Scientist: The target is a DUF559 domain-containing protein from Hyphomonadaceae: MPGSFSRKPEQTRRARELRQSASRTERRLWPLLSRGQMGASFRRQHPVGPYFLDYYCPSLKLAVEVDGDWHDEAADARRDAFLASKHITVLRIPVSHIDDSLAAVADRIRREVELRLRQKD

The starting design is a 91-residue minibinder: MRRRERSEEEEEELERRYRERVQRAIEFAKRLREEALEAGVGEELLYLVEQSINSLERQRDWPLEDFDEENLRMREEVLRRLKEEFERRVR

Modelled complex:
């Protein structure tokens, strides 16, 4: 579904609500990722080609994305194919997981970073 | 450590400048979206322009210590490239 092009009020309002919730949740996660705390440097809202990654570690080619429950599957597939062609792995984290436990999410991200650091050796 | 403190006046001015620059980028992207809709250039370009708007609106709410001049420049470059792509499609 083309999100912002919809004229149906209920769909437009719901899409906006999901984007706003993801934005607020994104802010909660950044203090845990910044300043190399996970063992790797992340950048926020980093452009790769025409896309923006919520958090991206260039040295590990690892993106962390905070996702609402609503997805446009066709657009996501194009984005995923592009990122895969750049050898970028995307760790997608639903907003609900962050709401349930920010600490568990941080641990999940740290484990992924550690895995990739071992593979780089 | 106090060596790096800016005056409150200097910090307020930097924040105003940064937020104005982000807002100008948002307005540019919204104008591009309107132009692309009027020209009927297809959903791929519109999706990418919308992605830029969403990303910039998130940055608008960042505290001053989180603003990154290089990141904003890169986002402005993405918009420039999208505008160029739009112009190629309507040529």
């Amino acid at each position: 579904m083309p999100g912002s092009f919809s004229r149906k009020p209920e769909q437009t309002r719901r899409a906006r609500e999901l984007r706003q919730s993801a934005s607020r949740t994104e802010r909660r996660l950044w203090p845990l990722l910044s300043r190399g705390q996970m063992g790797a440097s992340f950048r926020r809202q980093h452009p790769v080609g025409p896309y923006f990654l919520d958090y991206y570690c260039p040295s590990l080619k690892l993106a962390v994305e905070v996702d609402g429950d609503w997805h446009d599957e066709a657009a996501d597939a194009r984005r995923d194919a592009f990122l895969a062609s750049k050898h970028i792995t995307v760790l997608r984290i639903p907003v609900s997981h962050i709401d349930d436990s920010l600490a568990a999410v941080a641990d999940r991200i740290r484990r992924e970073v550690e895995l990739r650091l071992r593979q780089k050796d | 450590m106090r060596r790096r403190e800016r005056s409150e006046e200097e910090e307020e001015e930097l924040e105003r400048r940064y937020r104005e620059r982000v807002q100008r980028a948002i307005e540019f992207a919204k104008r591009l979206r309107e132009e692309a809709l009027e020209a009927g250039v297809g959903e791929e370009l519109l999706y990418l322009v919308e992605q830029s708007i969403n990303s910039l609106e998130r940055q608008r709410d960042w505290p001053l210590e989180d603003f990154d001049e290089e990141n904003l420049r890169m986002r402005e470059e993405v918009l420039r490239r999208l505008k160029e792509e739009f112009e190629r499609r309507v040529r």

Where do they meet?

Colleague: Mainly along the target's strands and loop from R44 to D54. The binder's helix 2 covers target P50, Y51 and F52, the following loop rests on R44 and Q45, and helix 3 lies over P47 and F52. All structures and binding outcomes here are computed, with no experiment behind them.

Scientist: What do the binder substitutions E50→R and S52→A do?

Colleague: They are computed to be favorable, giving a new running best. Both lie in helix 2. Position 50 has no lasting target contact, but A52 packs against target F52, which serine only grazed. A methyl group plausibly suits that aromatic ring better than a hydroxyl.

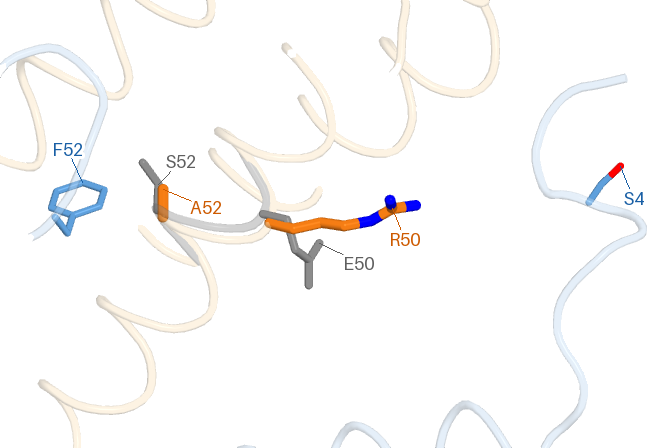
S52→A and E50→R with target S4 and F52; old side chains are gray, new ones orange and target residues blue. These views use one predicted model apiece and draw its polar contacts as dashes; some don't hold up in repeat predictions, and the text doesn't count them.

Scientist: And E44→F with D61→E, in helix 2?

Colleague: Predicted binding is about the same, so neither is kept. Position 44 still touches target R78. E61 retains the salt bridge to target R27 and adds a hydrogen bond to S23, while binder Q51 leaves target F52.

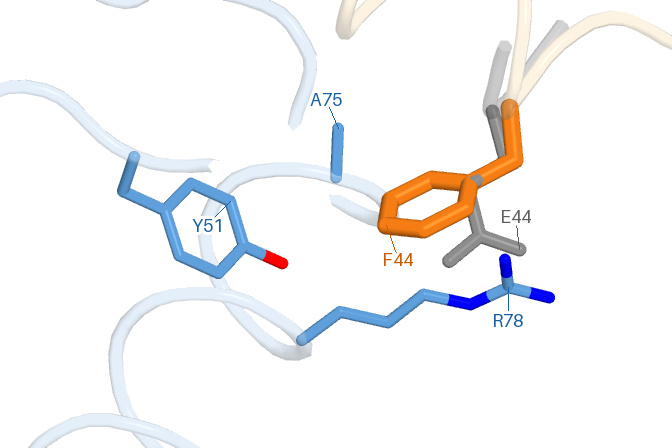
E44→F with target Y51, A75 and R78.

Scientist: What about R58→K in helix 2 and W62→Y in the loop?

Colleague: The pair is computed to be neutral and is set aside. Lysine preserves the salt bridges to target E26 and D54 and adds packing, while the smaller ring at 62 holds target R44 but loses Q45.

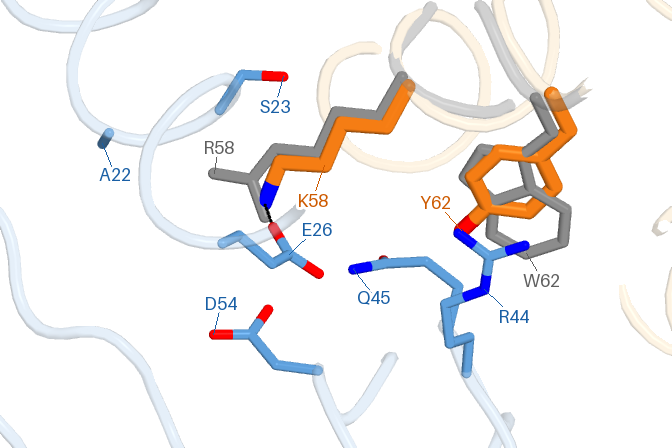
R58→K and W62→Y with target E26, R44, Q45 and D54.

Scientist: Suppose R58→K comes with N54→R?

Colleague: That variant is expected to be a stronger binder and becomes the running best. Binder R54 lies against target R19, which asparagine hardly reached, and K58 keeps both salt bridges. Binder Y47 and Q51 gain hydrogen bonds to target D76 and the P50 backbone, respectively, so the benefit may be spread along helix 2.

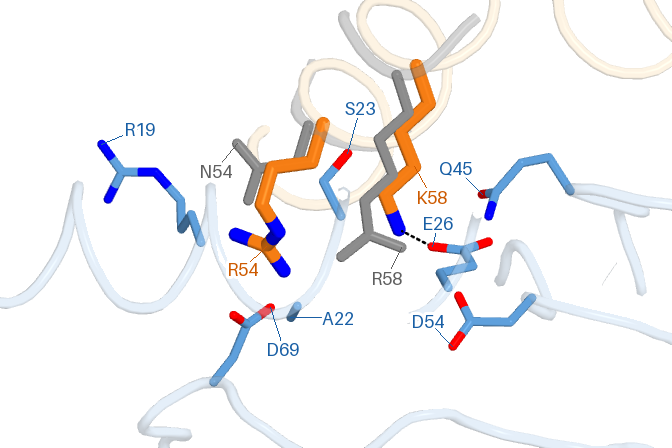
R58→K and N54→R with target R19, E26 and D54.

Scientist: How about W62→Y with M74→R, in helix 3?

Colleague: A much weaker binder is expected, and both are dropped. Y62 keeps tryptophan's partners, but R74 holds only target P47, where methionine also covered H46. Binder Q51 and N71 each lose a hydrogen bond to the target backbone.

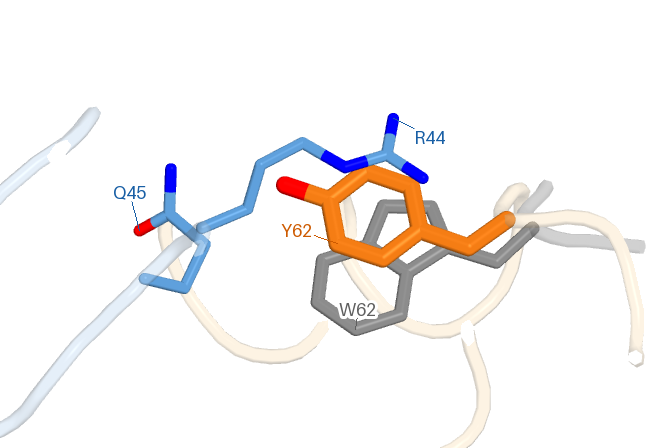
W62→Y with target R44 and Q45.

Scientist: And M74→R with E44→F?

Colleague: This is computed to be unfavorable, so the running best stands. F44 gains packing on target Y51, A75 and R78, but binder Y47 loses target Y51 and D76. R74 again gives up target H46 and sits near R43, which may repel it.

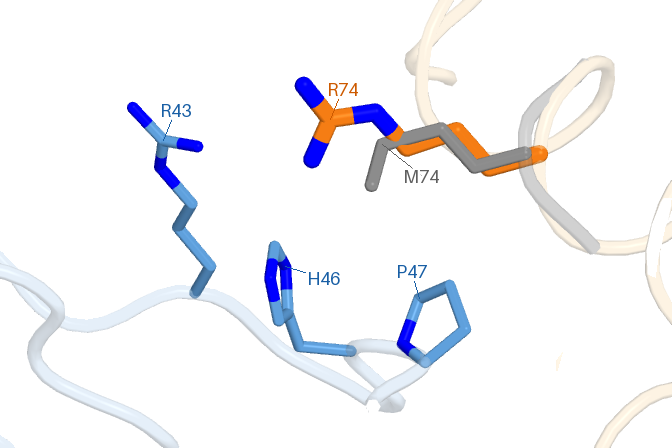
M74→R with target R43, H46 and P47.

Scientist: What happens with E15→A and A36→I?

Colleague: Essentially no change is predicted, and neither carries forward. These helix 1 positions make no persistent contact with the target before or after.

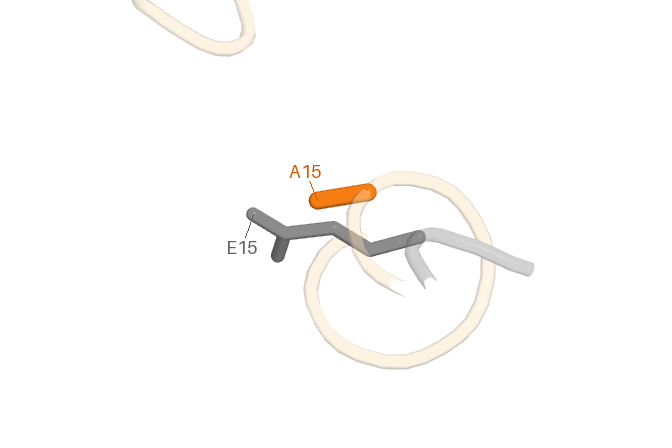
E15→A, with no target residue near enough to draw.

Scientist: Then E44→F together with W62→Y?

Colleague: The variant is expected to be a weaker binder and is discarded. F44 rests on target R78, but Y62 loses target Q45, and binder Y47 and Q51 lose their hydrogen bonds across the interface.

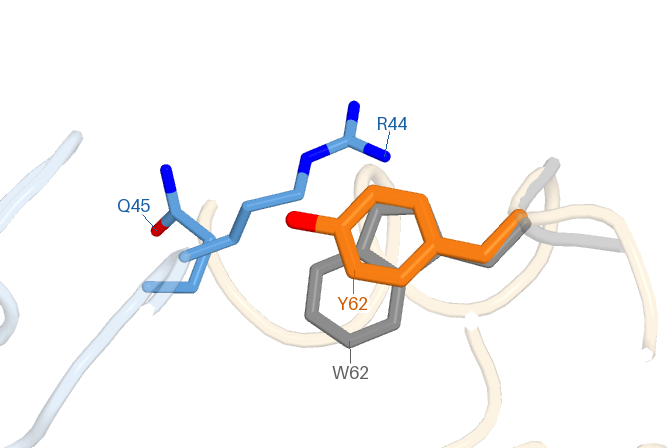
W62→Y with target R44 and Q45.

Scientist: What of Q51→I and K58→R, in helix 2?

Colleague: They are computed to be unfavorable, so Q51 and K58 stay. Isoleucine still meets target Y51, but its side chain cannot hydrogen-bond to the P50 backbone. Arginine pairs with target D54 alone, losing E26. Either missing polar contact could matter.

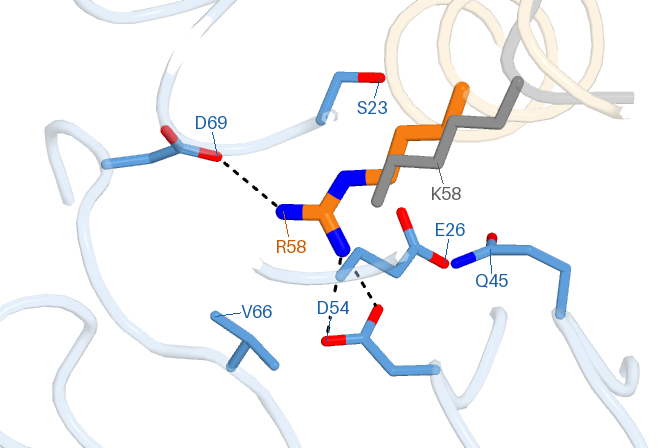
K58→R with target E26 and D54.

Scientist: And D61→Q with M74→W?

Colleague: That pair is computed to be strongly unfavorable and is not kept. Position 61 only brushes target R27 either way. W74 touches target P47 but not H46, suggesting that a rigid ring fits this patch less well than flexible methionine.

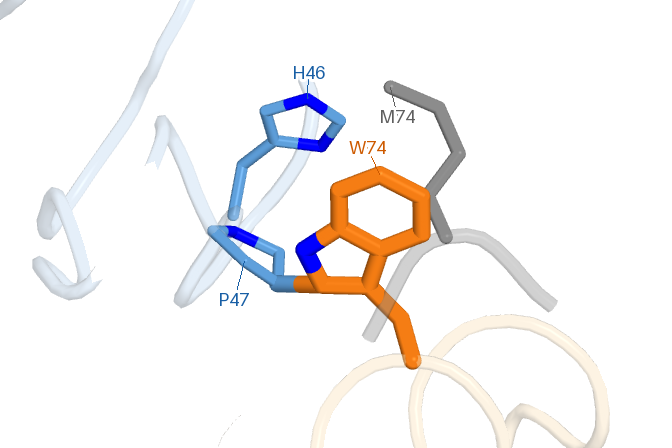
M74→W with target H46 and P47.

Scientist: How does L48→Y, in helix 2, fare with W62→Y?

Colleague: A weaker binder is expected, leaving the running best in place. Y48 keeps leucine's partners and adds a hydrogen bond to target Y51. However, Y62 loses target Q45, binder Y47 loses target D76, and binder Q51 loses target P50 and Y51.

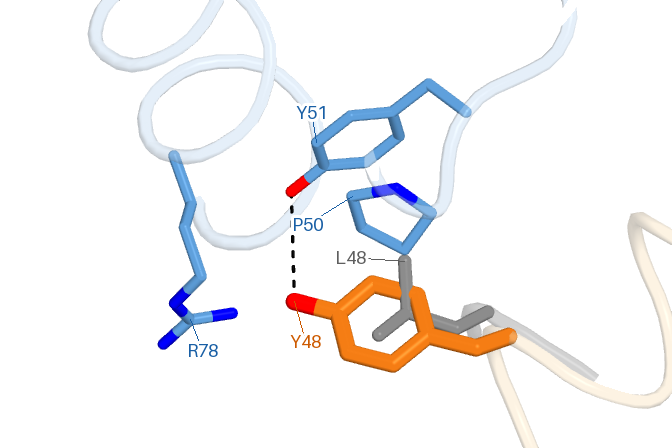
L48→Y with target P50, Y51 and R78.

Scientist: What about V41→I in a loop and R75→A in helix 3?

Colleague: Together they are computed to be favorable and join the running best. Position 41 stays out of steady contact. Binder A75 gives up target P47 but keeps F52, while binder Q59 now meets target Q45 and binder N71 hydrogen-bonds to target H46. Removing bulk may let these neighbors settle in.

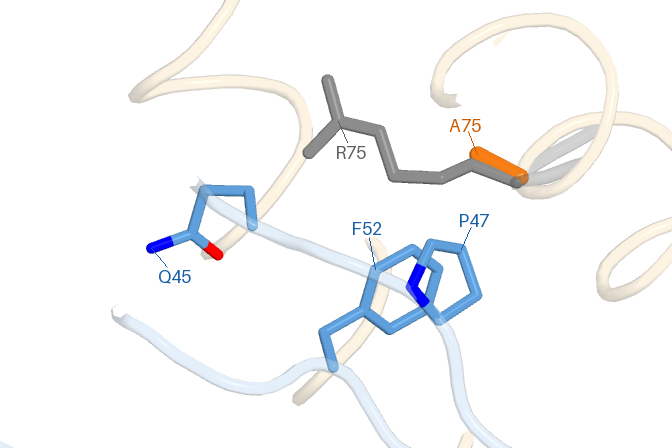
R75→A with target Q45, P47 and F52.

Scientist: And N71→S with A75→L, in that same helix?

Colleague: This variant is expected to be a far weaker binder, so both are rejected. Serine seems too short for asparagine's hydrogen bonds to target H46 and the R44 backbone. Leucine adds bulk at target F52 without finding another partner.

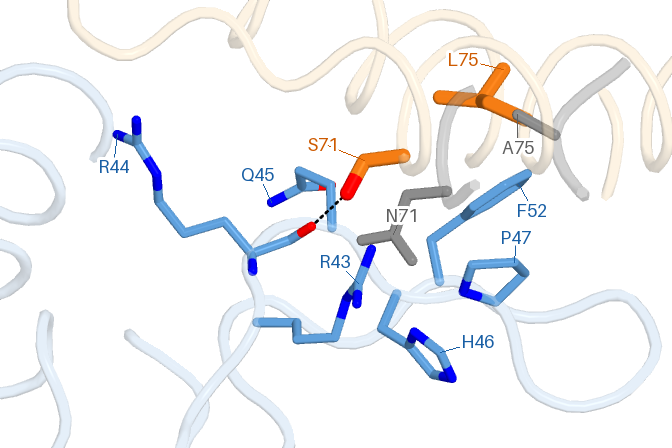
N71→S and A75→L with target R44, H46 and F52.

Scientist: What do E38→R and E44→F give?

Colleague: A similar binder is expected, and the running best holds. Position 38, in helix 1, has no stable target partner. F44 trades a salt bridge with target R78 for packing on Y51, perhaps an even exchange.

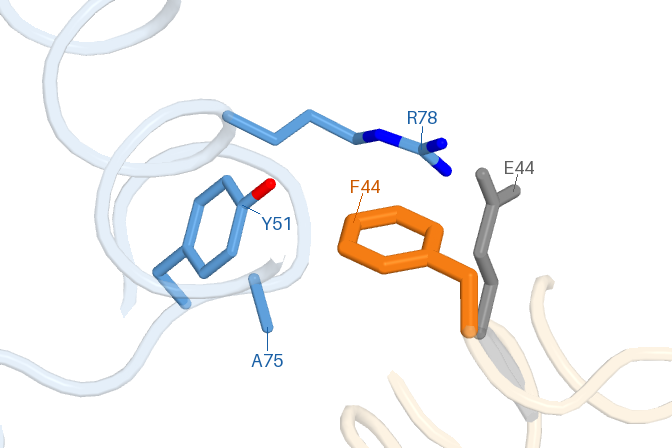
E44→F with target Y51, A75 and R78.

Scientist: How about L48→A and Q59→I, in helix 2?

Colleague: They are computed to be neutral and are not adopted. Alanine sheds most of leucine's contact with target P50 and Y51, while I59 stays on target Q45. New packing by binder Y47 on target R79 and binder K58 on target Q45 may compensate.

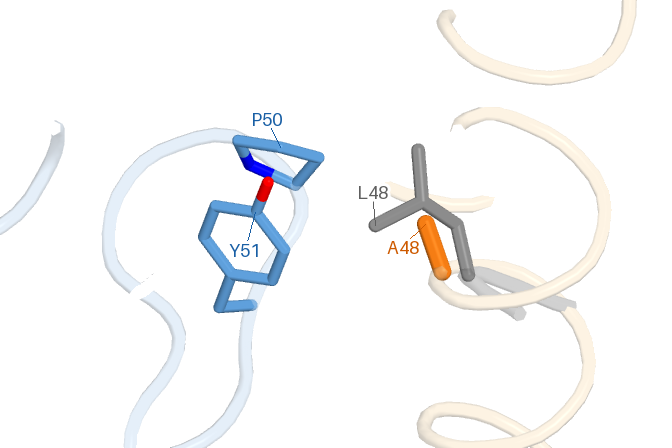
L48→A with target P50 and Y51.

Scientist: And L48→D with M74→E?

Colleague: The two acids are computed to be unfavorable, and neither stays. D48 gains a salt bridge to target R78 but loses Y51, and E74 scarcely reaches target H46 or P47. Carboxylates are probably poor replacements for nonpolar chains against these rings.

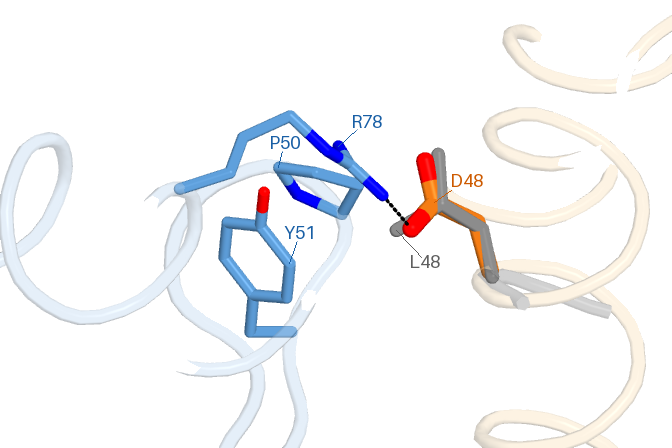
L48→D with target P50, Y51 and R78.

Scientist: What about R50→E with L64→V, in a loop?

Colleague: Predicted binding hardly moves, so the running best remains. Neither position engages the target steadily. Since restoring E50 is tolerated here, S52→A is the likelier source of the first gain.

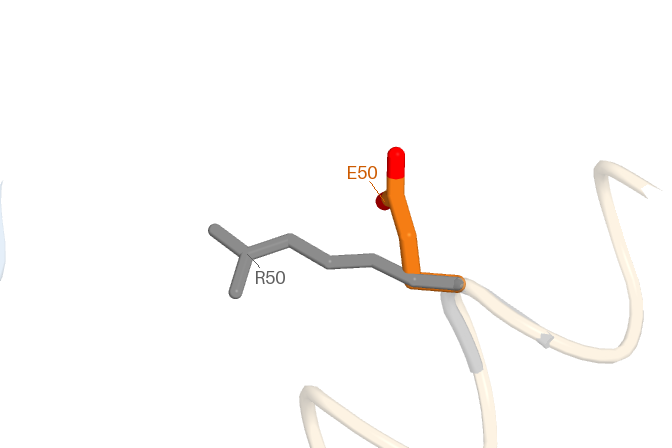
R50→E, with no target residue near enough to draw.

Scientist: Which design is best overall?

Colleague: The one carrying V41→I, E50→R, S52→A, N54→R, R58→K and R75→A. Its interface is confidently predicted, and it is expected to be a much stronger binder than the start: MRRRERSEEEEEELERRYRERVQRAIEFAKRLREEALEAGIGEELLYLVRQAIRSLEKQRDWPLEDFDEENLRMAEEVLRRLKEEFERRVR

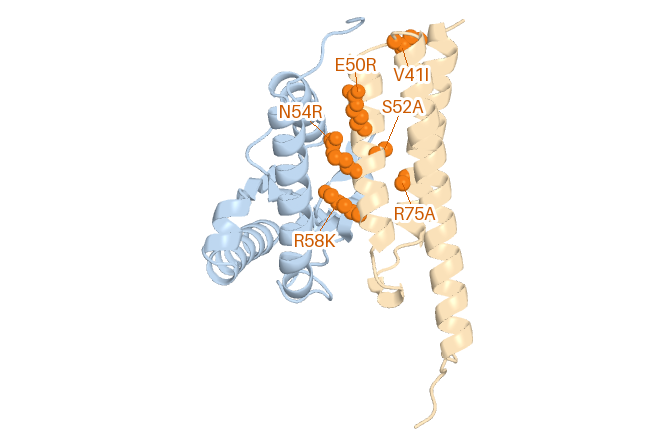
The final complex, with the target pale blue, the binder pale orange and substituted side chains as orange spheres.

Scientist: So what does this target want from a binder?

Colleague: Substitutions come in pairs here, so individual preferences are inferences. The predictions favor small nonpolar side chains at binder 52 and 75 against target F52, flexible methionine at 74 over target H46 and P47, and asparagine at 71 for hydrogen bonds to target H46 and the R44 backbone.

Around that core, they favor lysine at 58 bridging target E26 and D54, together with arginine at binder 54, glutamine at 51 to reach the target backbone, and tryptophan at 62 across target R44 and Q45. Binder Y47 and L48 cover target Y51, though alanine at 48 is tolerated alongside I59. They argue against charged or bulky aromatic residues at 74, tyrosine or aspartate at 48, and shortening 71 while enlarging 75.